The starting design is a 120-residue nanobody directed at an ACT domain-containing protein from Mycobacteriaceae.

Target sequence: MERCEPHALTVEFDSSDHTQTLLRFAADLHRRRITITALSFTVPATERVRIDAEFIATGRQALTAQRTLQGRIGVLRTALRVPV

Starting nanobody: EVQLVESGGGLVQPGGSLTLSCAASGFTSSNYLMAWYRQAPGKKRELVAGITNNGDTYYDDSVKGRFTISRDNAKNSVYLQMNSLRAEDTAVYYCARLDFRVGLTAKMVWGQGTLVTVSS

Co-folded model of the target and the binder:
């Protein structure tokens, strides 16, 4: 039986279309049936978008989401962790 | 800080229509994402539709063709027109908004929710 637990995912994008990037990120997690519990958005001084999402999912769901995002055009890095 | 006020929920028969409204007040920006989520009893909260300040939209497959999200930037409001309502649309509907400003970290803000009941 897979257990749902909190996860934190940070994704950095190379994008100047900031709000569309955020919308697509939320849609991507929804398609994976991941429940977002908190979402933070930062635009550094360059053409970069950083999204910090907290969500409830199984470990398998979280890893699949990370791998899928890592493969998208414009994603520079991802970091996934389980908050303590 | 941004505050969200939802309205328009109620009891409606299958096949009926409702319009939900979400008005944002407080310190808002011209660059935002607003979205409607819903949570049915015993289920996880799920994304229904989203819209950006530029008019880019997203719809969950279960509501495409039936629901339309729209915005009125002058009123800092978004609307969800819900047509051809079904029993499975019964849920508490939550408005969510994220305002961004370059150089700042922005967090998504949630409304208190409005109940939609679809029942004969």
């Amino acid at each position: 039986m897979e257990r749902c637990e909190p996860h934190a995912l940070t994704v950095e994008f190379d994008s100047s279309d900031h709000t569309q990037t955020l919308l697509r990120f939320a849609a991507d997690l929804h398609r994976r049936r991941i429940t977002i519990t908190a979402l933070s958005f930062t635009v550094p001084a360059t053409e970069r978008v950083r999204i910090d999402a907290e969500f409830i999912a199984t470990g398998r769901q979280a890893l699949t989401a990370q791998r899928t995002l890592q493969g998208r055009i414009g994603v520079l890095r991802t970091a996934l962790r389980v908050p303590v | 800080e941004v505050q969200l006020v939802e309205s328009g929920g109620g009891l409606v028969q299958p096949g009926g229509s409702l319009t939900l409204s979400c008005a944002a007040s407080g310190f808002t920006s011209s660059n935002y994402l607003m979205a409607w989520y819903r949570q049915a009893p015993g289920k996880k909260r799920e994304l229904v539709a989203g819209i950006t300040n530029n008019g880019d939209t997203y719809y969950d497959d279960s509501v495409k063709g039936r629901f339309t999200i729209s915005r009125d930037n002058a009123k800092n409001s978004v609307y969800l027109q819900m047509n051809s309502l079904r029993a499975e649309d019964t849920a508490v509907y939550y408005c969510a908004r994220l305002d961004f400003r370059v150089g700042l970290t922005a967090k998504m803000v949630w409304g208190q929710g409005t109940l939609v009941t679809v029942s004969s």

All structures and changes in binding described here are computed, not measured. Residues are numbered sequentially along each chain, without an antibody numbering scheme.

The nanobody sits across a helix and a strand of the target. Its CDR3 loop runs along the strand, where Gly103, Ala106 and Met108 form backbone hydrogen bonds with target Val43, Phe41 and Leu39, respectively. Binder Leu33, Thr52 and Tyr58 rest on the helix, while Leu98 and Phe100 reach both helix and strand. In the framework, Asp60 pairs with target His30 and Arg33.

Each step mutates the parent sequence, meaning the best design so far.

## Step 1: Ala106Gln

The Ala106Gln variant is predicted to be a much worse binder than its parent. Ala106 hydrogen-bonds to target Phe41 through its backbone, and with glutamine there the nanobody has no reliable pose. A long side chain may be hard to fit where the two backbones run so close.

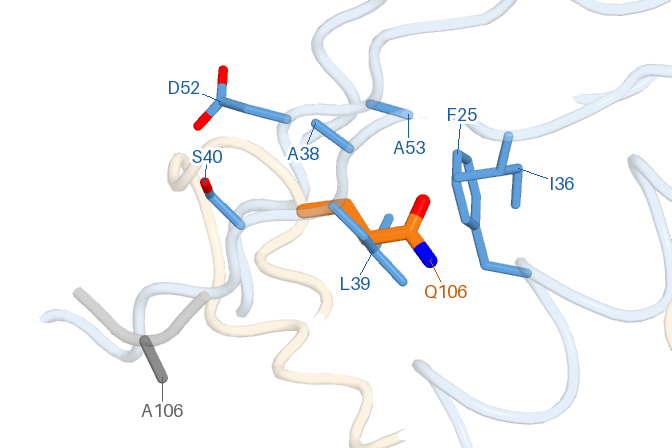
Ala106Gln overlaid on the parent's pose, with the old side chain in gray, the new one in orange and target residues, including Leu39 and Ser40, in blue. Throughout, dashed lines are the polar contacts of just the one model drawn; the discussion ignores those that don't recur across predictions.

## Step 2: Ala106Ser

The computed verdict on Ala106Ser is a large loss. Serine adds only a hydroxyl and could in principle keep the backbone bond to target Phe41, yet the nanobody's placement becomes uncertain. The contacts do not explain why this parent takes the change so badly.

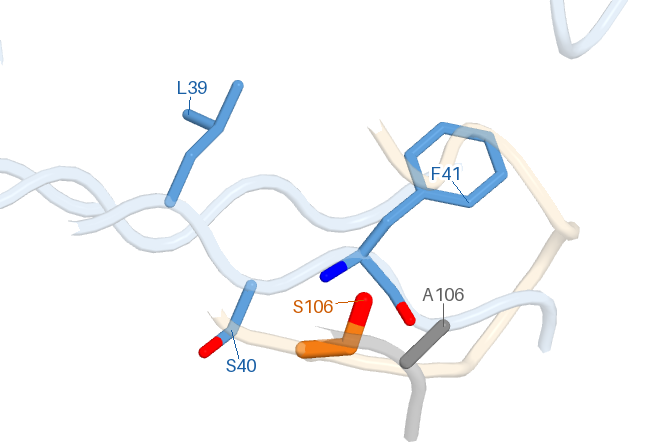
Ala106Ser on the parent's pose, beside target Leu39, Ser40 and Phe41.

## Step 3: Gly50Ala and Leu98Glu

For this binder, Gly50Ala with Leu98Glu is predicted to hinder binding severely. In the parent, Gly50 only grazes target Leu23, while Leu98 nestles against target Leu22, Leu39 and Phe41. The variant has no convincing pose. Burying a charge in that hydrophobic patch is a plausible cause, though the two mutations are not separated.

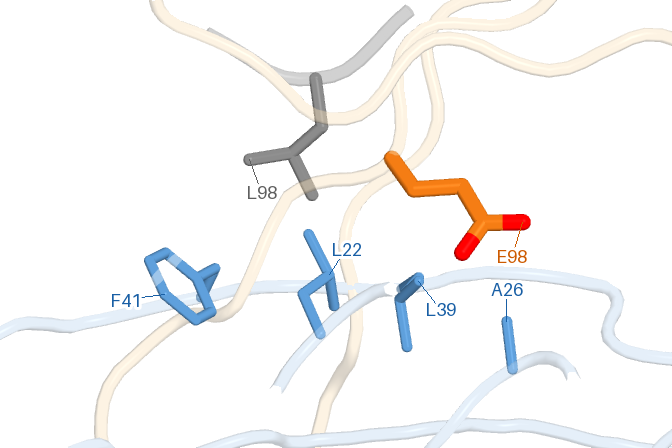
Leu98Glu on the parent's pose, among target Leu22, Ala26, Leu39 and Phe41.

## Step 4: Thr52Leu and Phe100Leu

With Thr52Leu and Phe100Leu, the nanobody is expected to bind far less tightly. Thr52 lies against target Thr19 and Leu23, and Phe100 covers target His18, Thr19, Phe41 and Val43. Reshaping both neighbors of target Thr19 at once may spoil the fit, but the new pose is too uncertain to tell.

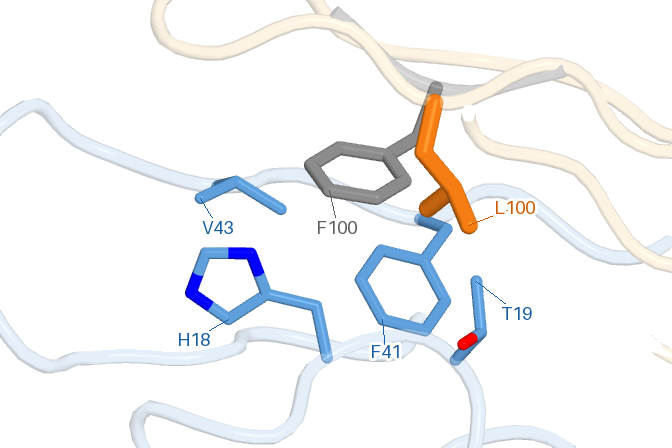
Phe100Leu with target His18, Thr19, Phe41 and Val43.

## Step 5: Asn53Ile, Leu98Glu and Phe100Leu

With Asn53Ile, Leu98Glu and Phe100Leu, predicted binding weakens sharply. Asn53 only brushes target Thr19, whereas the other two positions bridge helix and strand. No dependable pose emerges. Both variants carrying Glu98 fare badly, which fits a cost for burying charge without proving it.

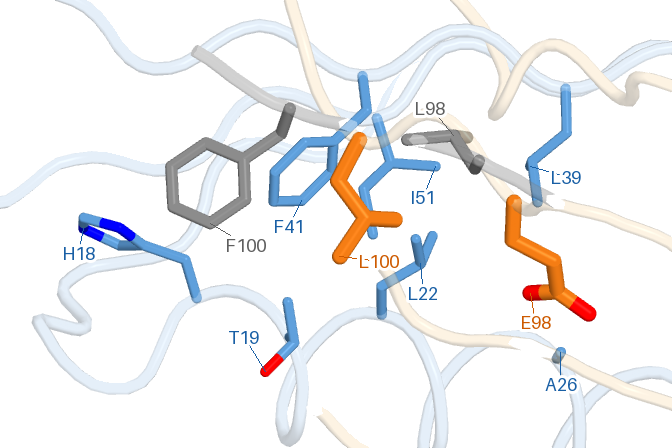
Phe100Leu and Leu98Glu on the parent's pose, near target His18, Thr19, Leu22, Leu39 and Phe41.

## Step 6: Gly103Phe

In the prediction, the Gly103Phe variant looks like a better binder than its parent. The backbone bond to target Val43 survives, and the new ring leans on target Pro44, although binder Asp56 loses contact with target Gln20. Aromatic rings often stack well on proline, which may explain the gain. This variant becomes the parent sequence.

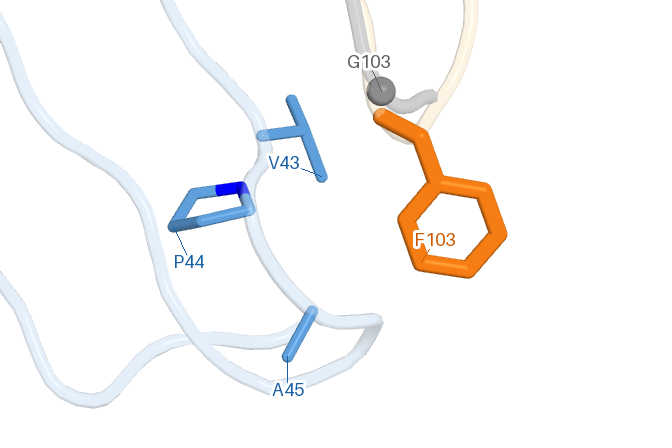
Gly103Phe beside target Val43, Pro44 and Ala45.

## Step 7: Lys107Phe and Met108Ala

Lys107Phe with Met108Ala comes out as a large predicted loss. Lys107 makes only glancing contact with target Leu39 and Ser40, but Met108 holds that leucine through both backbone and side chain. The variant cannot be placed reliably. Alanine would give up most of methionine's packing, though either mutation could be responsible.

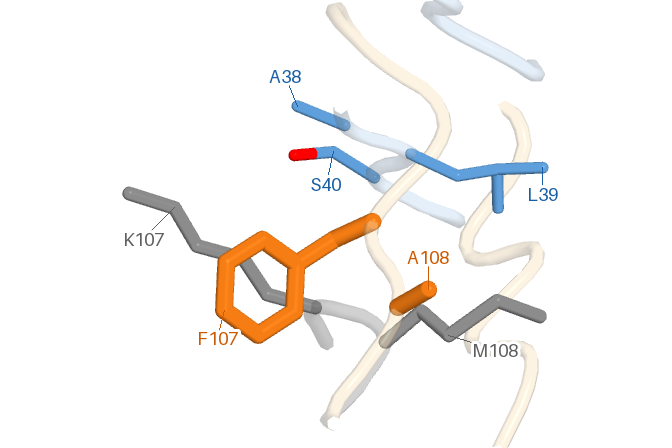
Lys107Phe and Met108Ala on the parent's pose, along target Ala38, Leu39 and Ser40.

## Step 8: Leu33Ile, Tyr58Phe and Lys107Glu

Together, Leu33Ile, Tyr58Phe and Lys107Glu greatly hinder modelled binding. In the parent, Leu33 meets target Leu22 and Leu23, Tyr58 meets target Leu23 and Ala27, and Lys107 skims the strand. With no trustworthy pose for the variant, the effects of a shifted branch, a missing hydroxyl and a reversed charge cannot be untangled.

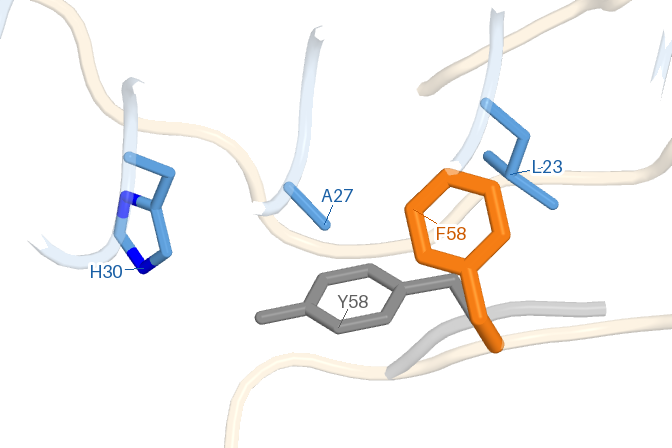
Tyr58Phe on the parent's pose, facing target Leu23, Ala27 and His30.

## Step 9: Ser29Tyr, Gly50Leu and Phe103Gly

With Ser29Tyr, Gly50Leu and Phe103Gly, the nanobody is predicted to bind much more tightly. Where Gly50 hardly reached target Leu23, Leu50 presses against both Leu23 and Ala26. Position 29 has no consistent target contact before or after, and the restored Gly103 gives up target Pro44 while keeping its backbone bond.

Elsewhere, binder Tyr37 picks up target Thr35, and Phe100 trades target Val43 for Leu22. Binder Leu47 and Tyr58 let go of target Ala26 and Leu23, respectively, the residues Leu50 now covers. Leucine filling a gap over the helix is the likeliest explanation, although it is not tested alone. All three mutations carry forward.

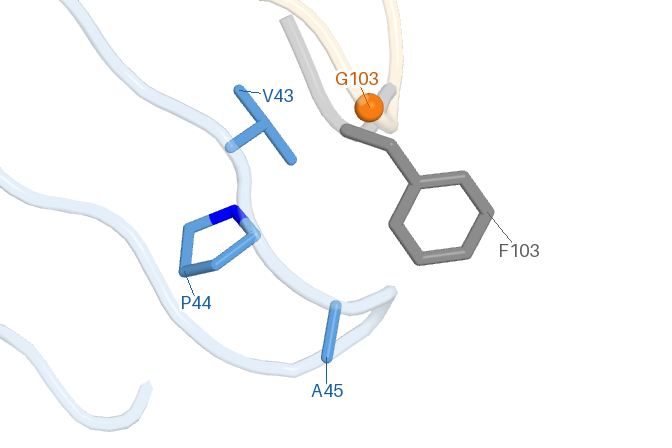
Phe103Gly beside target Val43, Pro44 and Ala45.

## Step 10: Tyr58Arg and Arg101Asn

With Tyr58Arg and Arg101Asn, computed binding falls steeply. Tyr58 rested on target Ala27 and His30, but the pose shifts, and Arg58 instead hydrogen-bonds to target Thr35 and touches Ile56. Position 101 loses its faint contact with target Val43. Binder Leu33, Tyr37 and Leu50 also lose packing, suggesting that the ring at 58 helps keep the nanobody seated on the helix.

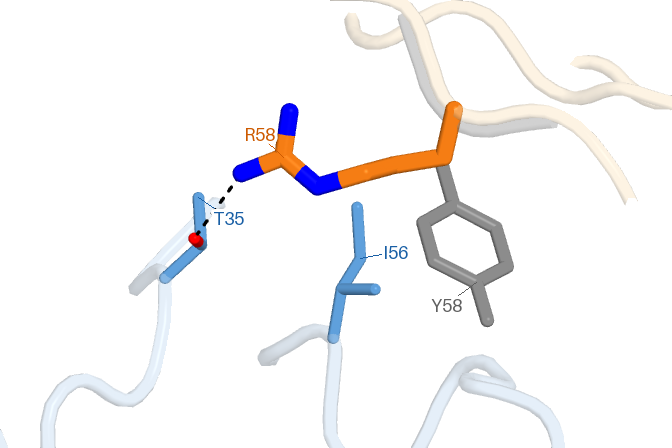
Tyr58Arg near target Thr35 and Ile56, with the parent laid onto the new pose.

## Step 11: Tyr32Lys

The modelled Tyr32Lys variant looks like a far worse binder than its parent. Tyrosine only grazes target Thr19, and lysine only grazes target Leu22. However, binder Tyr37, Leu50 and Phe100 lose their respective contacts with target Thr35, Ala26 and His18. Tyr32 may therefore matter by supporting the loops around it.

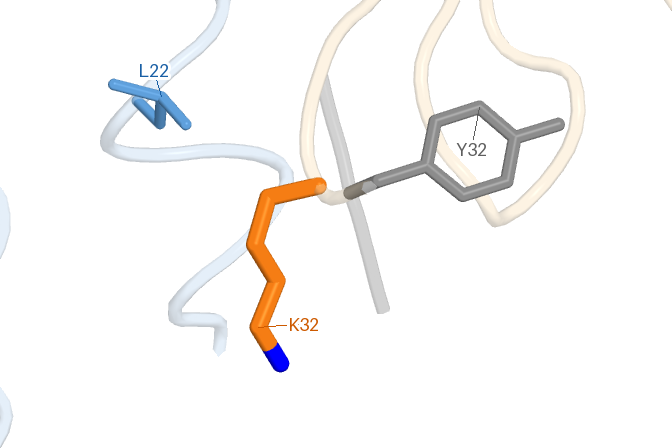
Tyr32Lys near target Leu22.

## Step 12: Phe100Leu

For Phe100Leu alone, the predicted verdict is a loss. Leucine reaches the same target residues as phenylalanine: His18, Thr19, Leu22 and Phe41. Binder Asn31 gains contact with target Thr19, while Tyr37 loses target Thr35. A broad, flat ring probably fills this partly aromatic site better than a smaller aliphatic group.

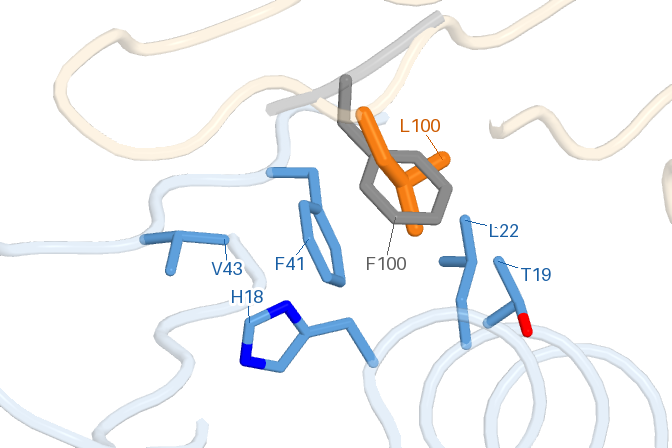
Phe100Leu among target His18, Thr19, Leu22, Phe41 and Val43.

## Step 13: Leu50Gly and Tyr58His

Leu50Gly with Tyr58His is expected to hinder binding greatly. Glycine gives up the close fit against target Leu23 and Ala26, and His58 sits on target Leu23 and Ala27 without reaching His30. Among other rearrangements, binder Leu47 gains a hydrogen bond to target His30, while Leu98 and Phe100 lose target Leu39 and Leu22, respectively. Two smaller residues seem to leave the helix poorly covered.

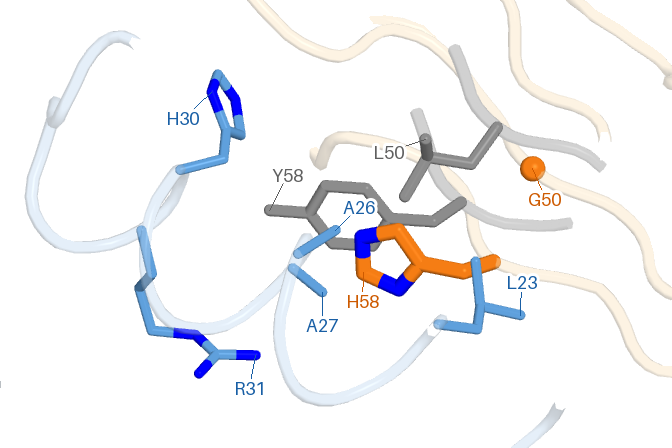
Tyr58His and Leu50Gly facing target Leu23, Ala26, Ala27, His30 and Arg31.

## Step 14: Asn54Gln and Lys107Leu

With Asn54Gln and Lys107Leu, the modelled nanobody appears to bind far less tightly. Both original residues are peripheral, with Asn54 just reaching target Thr19 and Lys107 skimming target Leu39 and Ser40. Even so, the variant has no well-defined pose, a result these light contacts do not explain.

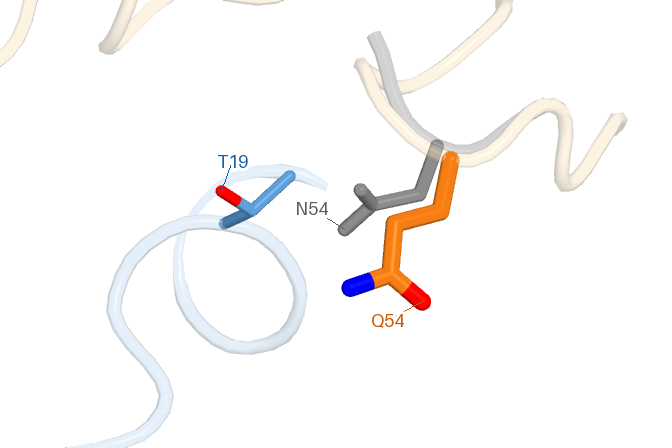
Asn54Gln on the parent's pose, near target Thr19.

## Step 15: Leu50Gly, Val102Ile and Leu104Glu

With Leu50Gly, Val102Ile and Leu104Glu, predicted binding weakens. Ile102 keeps target Val43 and adds His18, while position 104 stays in light contact with the strand. Gly50 again surrenders the packing on target Leu23 and Ala26, which binder Tyr58 and Leu47 take up. The missing Leu50 is the natural suspect, with these added contacts perhaps softening the loss.

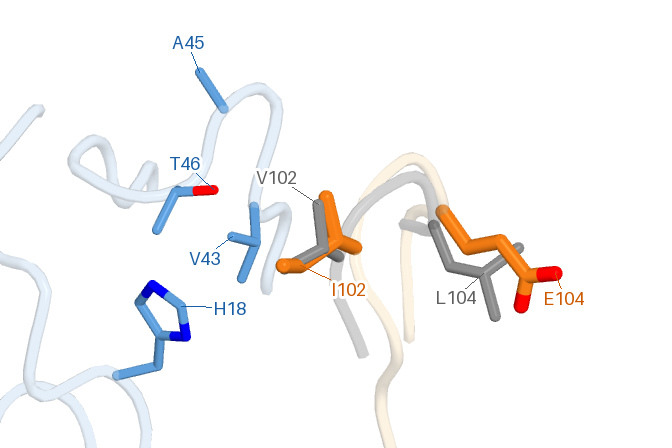
Val102Ile and Leu104Glu with target His18, Val43, Ala45 and Thr46.

## Step 16: Leu33Arg

The Leu33Arg variant is computed to be a much poorer binder than its parent. Binder Leu33 lies on target Leu22 and Leu23, and with arginine there no credible pose remains. A long, charged side chain is probably a poor match for this greasy face of the helix.

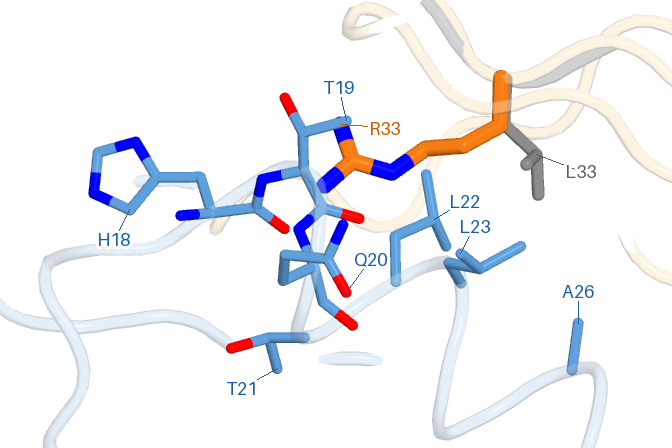
Leu33Arg on the parent's pose, against the target helix around Leu22 and Leu23.

## Step 17: Leu104Ser and Ala106Ser

The verdict on Leu104Ser with Ala106Ser is a predicted gain. Leu104 only skimmed the strand, whereas Ser104 forms a backbone hydrogen bond with target Val43. Ser106 keeps the backbone bond to target Phe41. Shedding a little-used leucine may let the loop settle closer, and both mutations carry forward.

Ala106Ser alone was a large loss in step 2, so its effect appears to depend on context, perhaps on Ser104 or the better-packed helix.

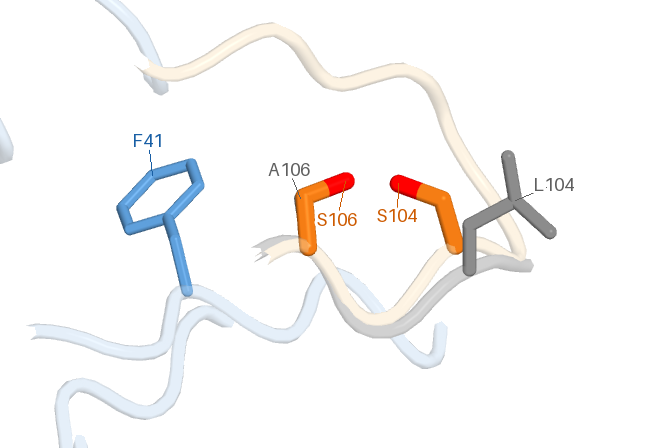
Ala106Ser and Leu104Ser near target Phe41.

## Step 18: Leu50Val and Arg101Trp

For this binder, Leu50Val with Arg101Trp is predicted to hinder binding severely. Leu50 spans target Leu23 and Ala26, while Arg101 scarcely meets target Val43. Valine may be too short to reach the helix, or tryptophan may crowd CDR3, but the variant's pose is too uncertain to decide. The parent sequence stays.

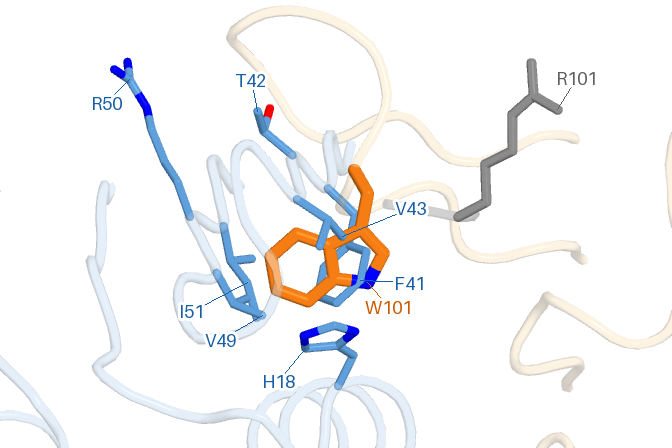
Arg101Trp on the parent's pose, with target residues including His18, Phe41 and Val43.

## What this target wants

The best design overall comes from step 17: EVQLVESGGGLVQPGGSLTLSCAASGFTYSNYLMAWYRQAPGKKRELVALITNNGDTYYDDSVKGRFTISRDNAKNSVYLQMNSLRAEDTAVYYCARLDFRVGSTSKMVWGQGTLVTVSS

It differs from the start by Ser29Tyr, Gly50Leu, Leu104Ser and Ala106Ser. It is predicted to bind far better, and its interface is modelled with confidence.

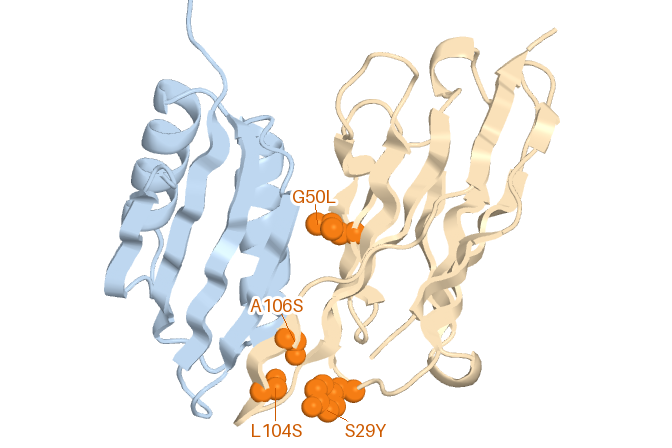
The final complex, with the target in pale blue, the nanobody in pale orange and the side chains that differ from the start as orange spheres.

Over the target helix, the predictions favor close hydrophobic coverage. That means leucines at binder positions 33 and 50 for target Leu22, Leu23 and Ala26, with Thr52 alongside and Tyr58 against target Ala27 and His30. Between helix and strand, they favor Leu98 and an aromatic ring at 100. Binder Asp60 keeps its polar contacts with target His30 and Arg33, though no step tests it.

Along the target strand, they favor backbone pairing from Leu39 to Val43, with small residues at binder positions 104 and 106 and Met108 packed against target Leu39. Position 103 makes its backbone bond as either glycine or phenylalanine.

The predictions argue against putting charge on the hydrophobic patch, shrinking Leu50 or Phe100, and placing a long side chain at 106. They also suggest care with lightly contacting binder residues: Tyr32Lys is very costly on its own, and every variant that replaces Lys107 fares badly, though always alongside other mutations.